Designing a minibinder against anaphase-promoting complex subunit 5

The target is anaphase-promoting complex subunit 5 from Poaceae, possibly a single domain of it.

Target sequence: MHAILSIGQQQALFWTIAAAEDMGTAQINGENPRDFLAGLSMNIGLDKFRAATLVCASVAARTRACFLQCWALEIQGKRAEALDELVKICRIHRVFPPEENSAEMEMVAGGLKKNLEVAERVHLLSLYRSACTTGVKTAAEALGLSSLDQ

Starting binder: MSEKERLEIELDEQLDKLADAAVELIEAVRELRESRKSGDGSSPASERLLKEVAKKLKKFLKALKKAIKIDEKIARAR

Computed backbone of the complex, before any changes:
């Protein structure tokens, strides 16, 4: 196992296993997984804060891309594939839950408003509700449909 | 298309790969933890899951390193 990993990767693996094995493995449950991943980057000599910023940016990038792809598939009549895109959003938001009124979801909303009208974004939220049972408030924020728009 | 615009497109594509790798790693860690909570820590299932964690960790760290390098190039493109 370790033969194909660099020294820094081996140290990161040791820390990851220790976190999983320890009674403190609850660190991943309910903790900030973004901070966990940023900490692992230090084991290979990477800047923790830049790593944390890029993980946040990746959540925003995936959310925006999946909503746009979902809409593209929906207008082609490919409902099942469109819903699969929304499941990807639910999945990443479960792993990396954005804070309420987060900057990254606000950035997503800004980008989506450039490409999608309000009626289209409302339609996407209704599809999200049918595909996912959690994260509706975060999805509404990402679509620019939070109470702030009212 | 400018060098900065090309790098920004490249970063966006890499951020999607980073999202995949990050989700897969966290899910693998959680699955390993659940396996150890409900069974023997040395079971064949736990050993298989440990190998998956190592594989996902390698993928995540490489994706992150690549994203950081692209981001640094964008900062220098001014």
């Amino acid at each position: 196992m370790h033969a194909i990993l660099s020294i820094g990767q081996q140290q990161a693996l040791f820390w990851t296993i220790a976190a999983a094995e320890d009674m403190g493995t609850a660190q991943i449950n309910g903790e900030n997984p973004r901070d966990f991943l940023a900490g692992l980057s230090m084991n290979i000599g990477l800047d923790k804060f830049r790593a944390a910023t890029l993980v946040c940016a990746s959540v925003a990038a995936r959310t925006r891309a999946c909503f746009l792809q979902c809409w593209a598939l929906e207008i082609q009549g490919k409902r099942a594939e469109a819903l699969d895109e929304l499941v990807k959003i639910c999945r990443i938001h479960r792993v990396f839950p954005p804070e309420e009124n987060s900057a990254e979801m606000e950035m997503v909303a800004g980008g989506l408003k450039k490409n999608l009208e309000v009626a289209e974004r409302v339609h996407l939220l209704s599809l999200y509700r049918s595909a996912c049972t959690t994260g509706v408030k975060t999805a509404a924020e990402a679509l620019g449909l939070s109470s702030l728009d009212q | 298309m400018s060098e900065k615009e090309r790098l920004e497109i490249e970063l966006d594509e890499q951020l999607d790969k980073l999202a995949d790798a990050a989700v897969e790693l966290i899910e693998a860690v959680r699955e390993l933890r659940e396996s150890r909570k409900s069974g023997d820590g040395s079971s064949p299932a736990s050993e298989r899951l440990l190998k998956e964690v190592a594989k996902k960790l390698k993928k995540f760290l490489k994706a992150l390193k690549k994203a950081i390098k692209i981001d640094e190039k964008i900062a220098r493109a001014r």

Every structure and effect described here is a computed prediction, unconfirmed by experiment.

Step 1. V23N alters a valine on the binder's first helix that rests against the target's Arg91, Ile92 and Phe96. Consider this change, which is predicted to weaken binding greatly. The variant has no reliable bound position, probably because a polar amide is costly to bury against isoleucine and phenylalanine. The starting design remains the baseline.

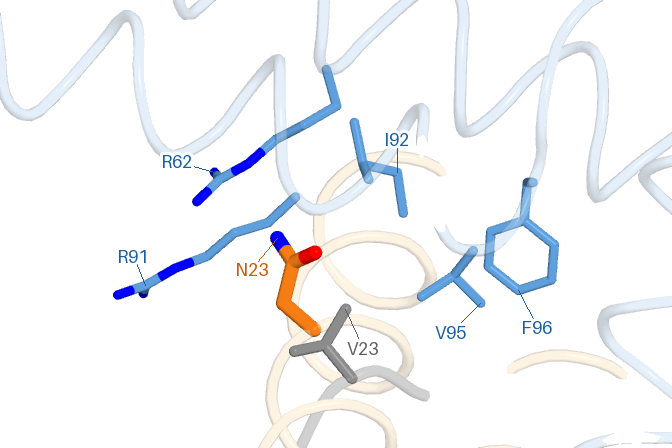
V23N beside target Arg91, Ile92 and Phe96, with the old side chain gray, the new one orange and target residues blue. These views use one predicted model apiece and draw its polar contacts as dashes; the text counts only contacts that most of the models share.

Step 2. A19W/L25Y/K51N/A54W spans both helices. On the first, Ala19 touches target Ser58 and Arg62, and Leu25 meets target Leu37; on the second, Lys51 and Ala54 touch target Met1 and Leu13, respectively. Once these changes are in the sequence, predicted affinity is far lower. No dependable complex forms. Tryptophans may not fit where alanines lie against the target, though no single change can be blamed.

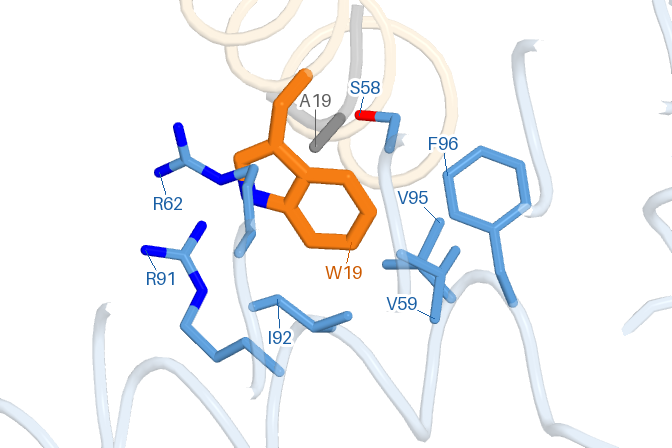
A19W with target Ser58, Val59, Arg62 and Phe96.

Step 3. F60L replaces a second-helix ring that lies against target Leu37 and Val55. If it is applied to the binder, binding is expected to fall sharply. The binder can no longer be placed with confidence. Leucine is also hydrophobic, so the site probably needs the reach or flat shape of phenylalanine.

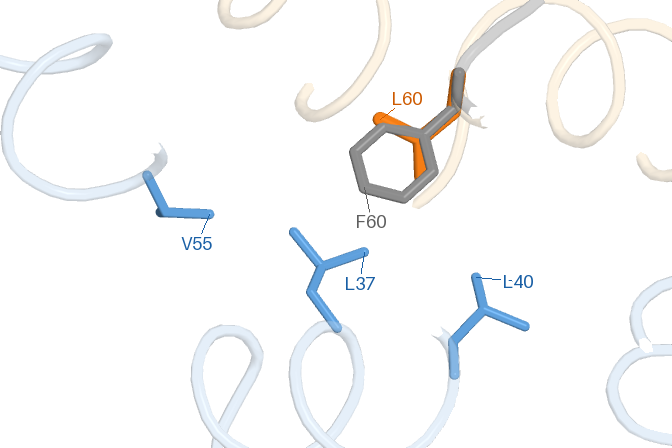
F60L with target Leu37, Leu40 and Val55.

Step 4. L18K/V23M/L50F/L64I alters four nonpolar residues. Binder Leu18 touches target Leu54 and Ser58, Val23 the patch around target Ile92, Leu50 target Met1 and Ile17, and Leu64 target Ser41, Leu46 and Ala51. Benchmarked against the baseline, the variant ranks far lower for predicted binding. Its contacts are too uncertain to read. Burying a charge at position 18 is one plausible cause, and crowding at the other sites is another.

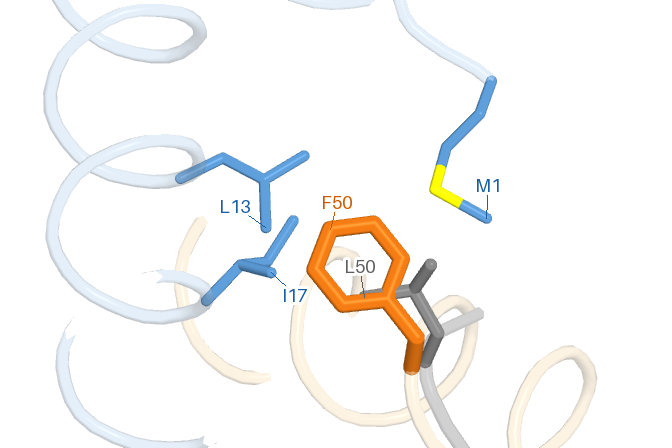
L50F, overlaid on the baseline pose, with target Met1, Leu13 and Ile17.

Step 5. R33H replaces an arginine, late in the first helix, that hydrogen-bonds to the backbone of target Thr25. Consider this change, which improves computed binding. His33 bonds instead to the backbone of target Ala20 and leans on target Met23. Binder Val29 and Arg30 also reach that methionine, while Arg36 loses its packing against target Glu21. Closer packing around this target loop may explain the gain. R33H joins the baseline.

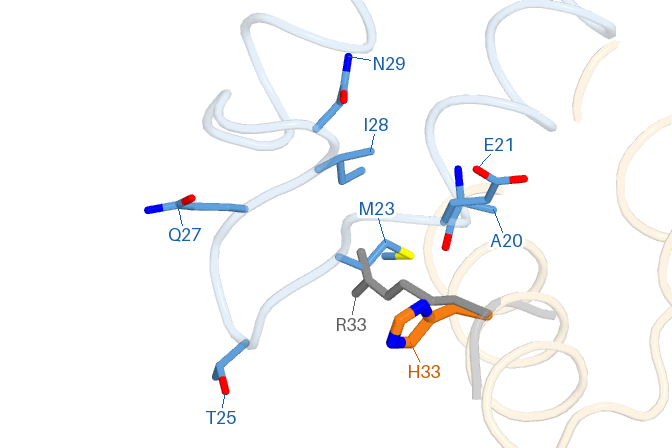
R33H with target Ala20, Glu21, Met23 and Thr25.

Step 6. L61F enlarges a second-helix leucine that touches target Gln9, Leu40 and Ile44. Once it is in place, modelled affinity is about the same. The ring adds target Ala12 and Ser41, but contacts shift elsewhere, and binder Lys58 loses its hydrogen bond to the backbone of target Ile4. Gains and losses may cancel, and the baseline keeps leucine.

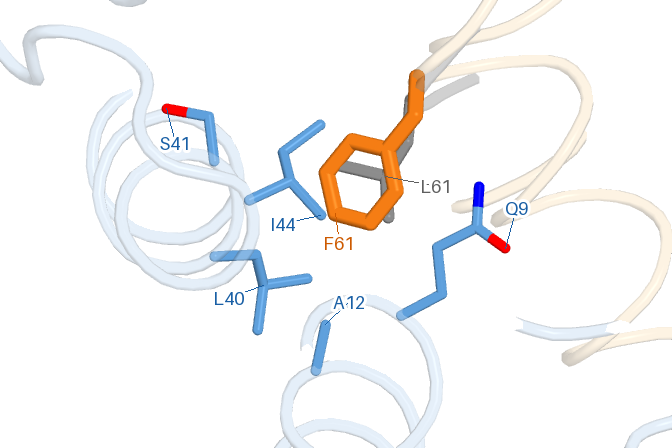
L61F with target Gln9, Ala12, Leu40, Ser41 and Ile44.

Step 7. L57I/K58H/L64N/K65R reworks the second helix. Leu57 touches target Ala12 and Leu13, Lys58 holds target Ile4 and Leu5, Leu64 meets target Ser41 and Ala51, and Lys65 lies on target Leu46. If these changes are applied, predicted binding drops steeply. No trustworthy bound arrangement remains. A polar asparagine at the largely nonpolar site of position 64 is a reasonable suspect, though it is not tested alone.

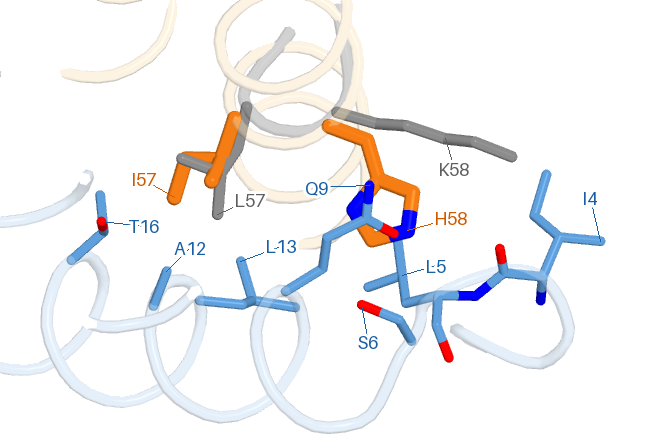
L57I/K58H, overlaid on the baseline pose, with target Ile4, Leu5, Ala12 and Leu13.

Step 8. D16Q/R30Q/H33R/R36L alters polar contacts along the first helix. Asp16 and Arg36 form salt bridges with target Arg62 and Glu21, while Arg30 and His33 touch target Met23 and bond to nearby backbone. Against the baseline, the variant ranks about equally for predicted binding. Gln16 and Leu36 trade the bridges for packing, Gln30 has no steady partner, and Arg33 bonds to the target backbone from Gly24 to Gln27. Those bonds may offset the losses, so the best residue at position 33 could depend on its neighbours. The baseline stands.

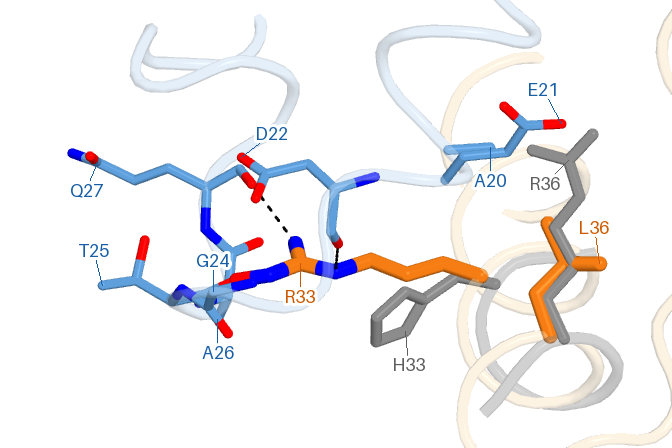
H33R/R36L with target Ala20, Glu21 and Gly24 through Gln27.

Step 9. V29I/L50I/D71E/E72D makes four conservative swaps. Binder Val29 touches target Ala20 and Met23, and Leu50 touches target Ile17. Late in the second helix, Asp71 pairs with target Arg50 and meets target Leu54, while Glu72 only grazes that arginine. Consider this set, which is predicted to improve binding. Ile29 adds target Thr16, Asp72 forms a second salt bridge to target Arg50, and Ile50 and Glu71 keep the old partners. Binder Leu64 and Ala67 gain target Leu54, though some packing is lost elsewhere. The larger side chain at 29 or the new bridge could be responsible, but neither is isolated. All four enter the baseline.

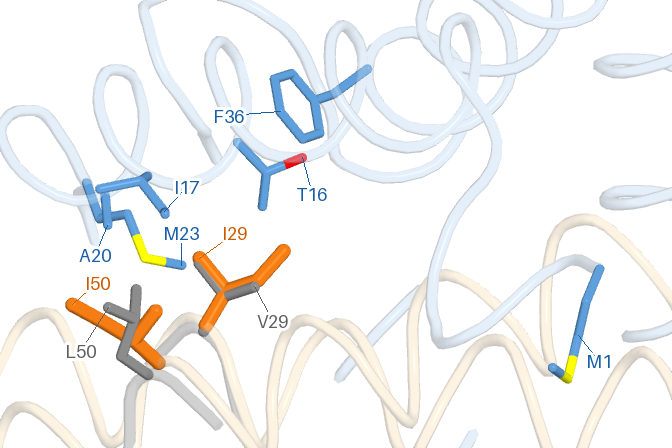
V29I/L50I with target Thr16, Ile17, Ala20 and Met23.

Step 10. In L15F/V53L/I68M/E71A, the outgoing Leu15 sits on target Ala57, Ser58 and Ala61, and Val53 brushes target Leu13 and Thr16. Binder Ile68 touches target Leu46 and Leu54, and Glu71 bridges to target Arg50. With these changes in the sequence, expected affinity is much lower. The binder finds no convincing position. A ring at 15 may crowd the target helix and Ala71 cannot form a salt bridge, but the effects cannot be separated.

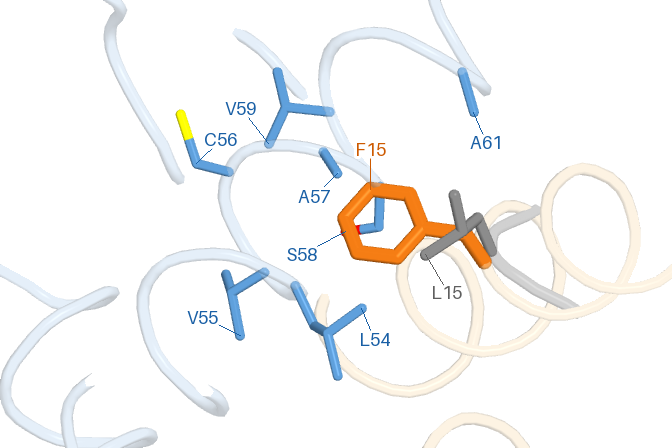
L15F, overlaid on the baseline pose, with target Leu54, Ala57, Ser58 and Ala61.

Step 11. L61F returns on the updated baseline, where Leu61 touches only target Ile44. If it is applied here, computed binding stays roughly flat. Phe61 adds target Gln9, Ala12, Leu40 and Ser41, so the site appears to have room for a ring. The contacts do not explain why this brings no benefit, and the change is set aside.

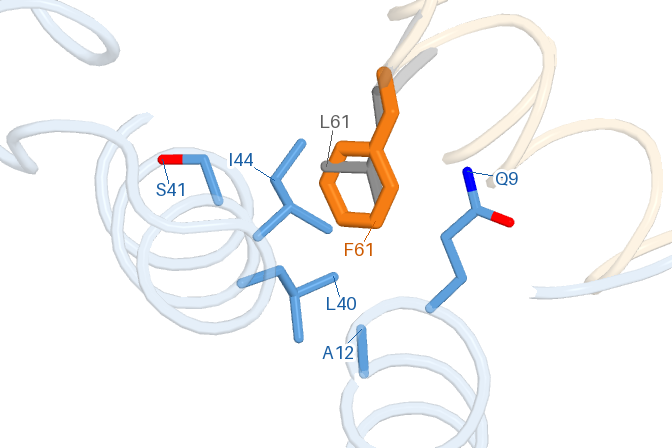
L61F among target Gln9, Ala12, Leu40, Ser41 and Ile44.

Step 12. D12E/L15V/E24Y/L61N alters Asp12, which bridges to target Arg64, and Leu15, which covers target Ala57, Ser58 and Ala61. Binder Glu24 skims target Arg91, and Leu61 meets target Ile44. Benchmarked against the baseline, the variant ranks lower for predicted binding. Glu12 loses the bridge and Val15 falls short of target Ala61, while Tyr24 rests on target Arg91 and Asn61 still meets target Ile44. Three hydrogen bonds to the target backbone also disappear. The losses probably outweigh the new packing, and the set is dropped.

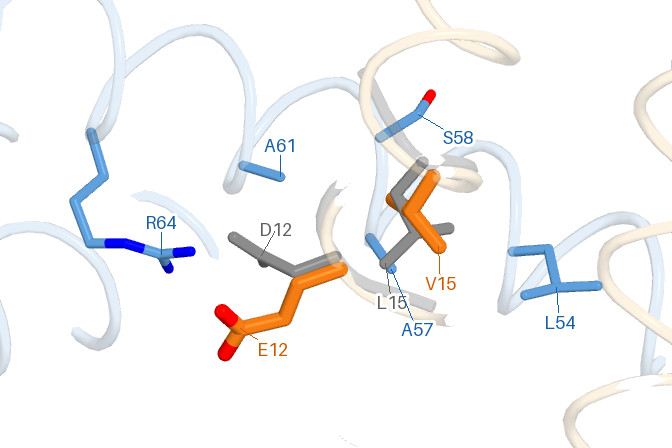
D12E/L15V with target Ala57, Ser58, Ala61 and Arg64.

Step 13. E24Q/L61F/L64P/E71K involves Glu24, at the fringe of target Arg91; Leu61, on target Ile44; Leu64, among target Leu46, Ala51 and Leu54; and Glu71, paired with target Arg50. Consider this combination, which greatly worsens modelled binding. No reliable contacts can be assigned. Proline probably disrupts the second helix, and Lys71 would face a like charge; either could suffice.

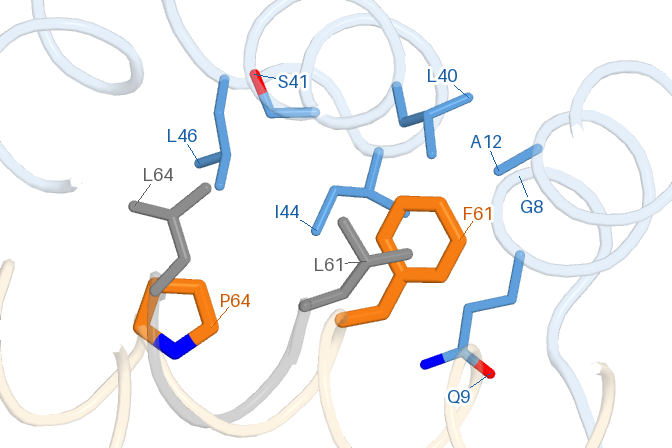
L61F/L64P, overlaid on the baseline pose, with target Leu40, Ser41, Ile44 and Leu46.

Step 14. L25F enlarges a first-helix leucine that touches target Leu37. Once it is in the sequence, predicted affinity is essentially unchanged. Phe25 also reaches target Thr16 and Leu40, while binder Ile26 loses target Pro33. The ring seems to fit without improving the overall packing, and it is not kept.

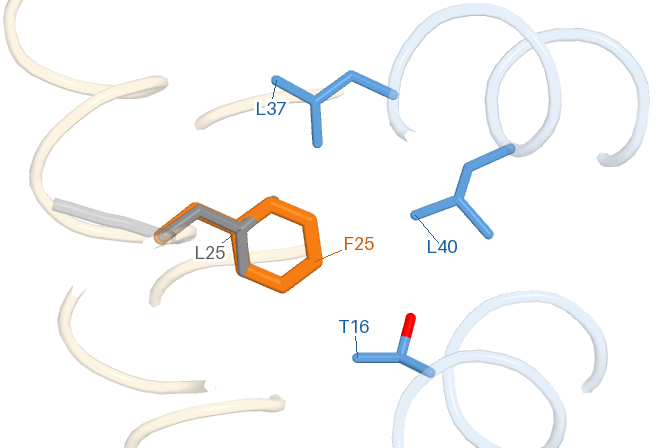
L25F with target Thr16, Leu37 and Leu40.

Step 15. D16I removes an aspartate that holds target Arg62 through a salt bridge and a backbone hydrogen bond. If it is applied, binding is expected to stay about level. Ile16 instead lies against target Ala61, Arg62 and Ala65, which suggests that nonpolar packing can stand in for the charge pair. The baseline retains Asp16.

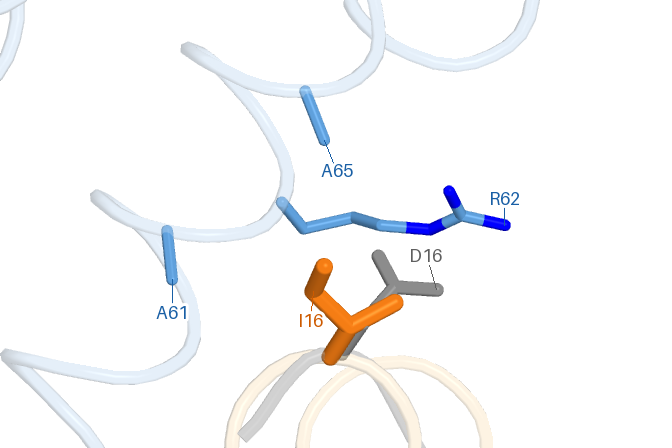
D16I with target Ala61, Arg62 and Ala65.

Step 16. D12E/R30Q/K58T/L61F alters Asp12, paired with target Arg64; Arg30, on target Met23 and Gly24; Lys58, on target Ile4 and Leu5; and Leu61, on target Ile44. Compared with the baseline, the variant ranks about equally for computed binding. Glu12 keeps the bridge this time, Gln30 and Thr58 give up bonds to the target backbone, and Phe61 makes its wider contacts again. Those bonds may be dispensable, or the ring may compensate. None of the changes is adopted.

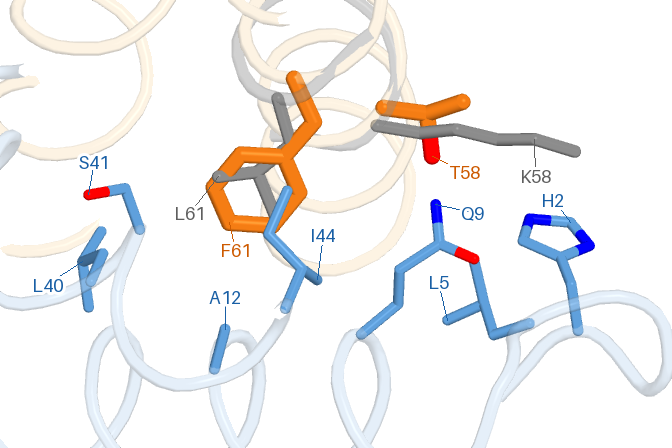
K58T/L61F with target Leu5, Gln9, Leu40 and Ile44.

Step 17. D72N neutralizes an aspartate that bridges to target Arg50. Consider this change, which leaves predicted binding about where it was. Asn72 hydrogen-bonds to the same arginine, so a charge here seems unnecessary, and the extra salt bridge alone is unlikely to explain step 9. Asp72 stays.

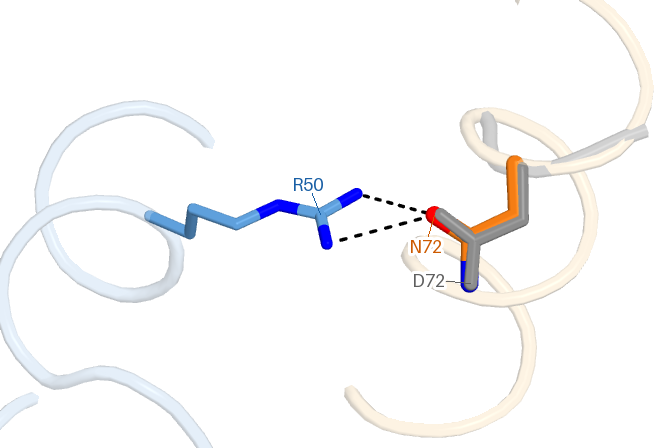
D72N with target Arg50.

The best design carries V29I/R33H/L50I/D71E/E72D, from steps 5 and 9. It is predicted to bind far better than the start, with a confidently modelled interface.

Final binder: MSEKERLEIELDEQLDKLADAAVELIEAIRELHESRKSGDGSSPASERLIKEVAKKLKKFLKALKKAIKIEDKIARAR

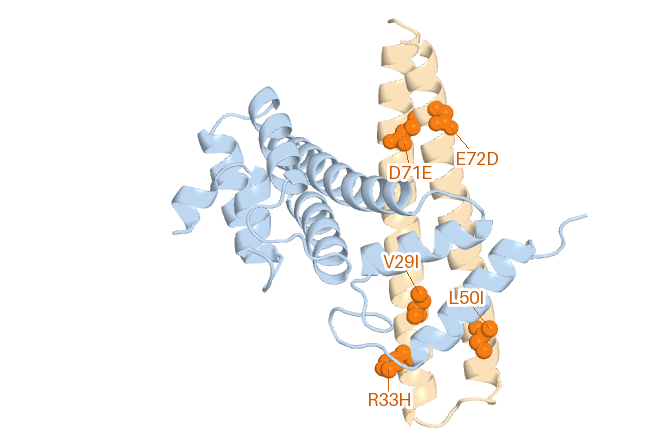
The final complex, with the target pale blue, the binder pale orange and side chains that differ from the start as orange spheres.

The predictions favor a closely fitted hydrophobic face spread across both binder helices. The clearest evidence is for Val23, against target Ile92 and Phe96, and Phe60, against target Leu37 and Val55: asparagine at the first or leucine at the second is enough for a large predicted loss. Binder Leu15, Leu18, Ala19, Ala54, Leu57, Leu64 and Ile68 extend this face and seem best kept, although they are altered only in groups.

Toward the ends of the interface, the predictions favor Ile29 and His33 around target Ala20 and Met23, Ile50 on target Ile17, and Glu71 with an acid or amide at 72 facing target Arg50. Of these, only His33 shows a gain on its own. Binder acids at 12, 20 and 27 complement target Arg64, Arg62 and Arg91, respectively. Position 16 tolerates isoleucine, and positions 25 and 61 accept phenylalanine without benefit. The patterns to avoid appear to be polar or charged groups in the hydrophobic face, bulky rings at 15, 19 or 54, proline within a helix, and positive charge opposite target Arg50.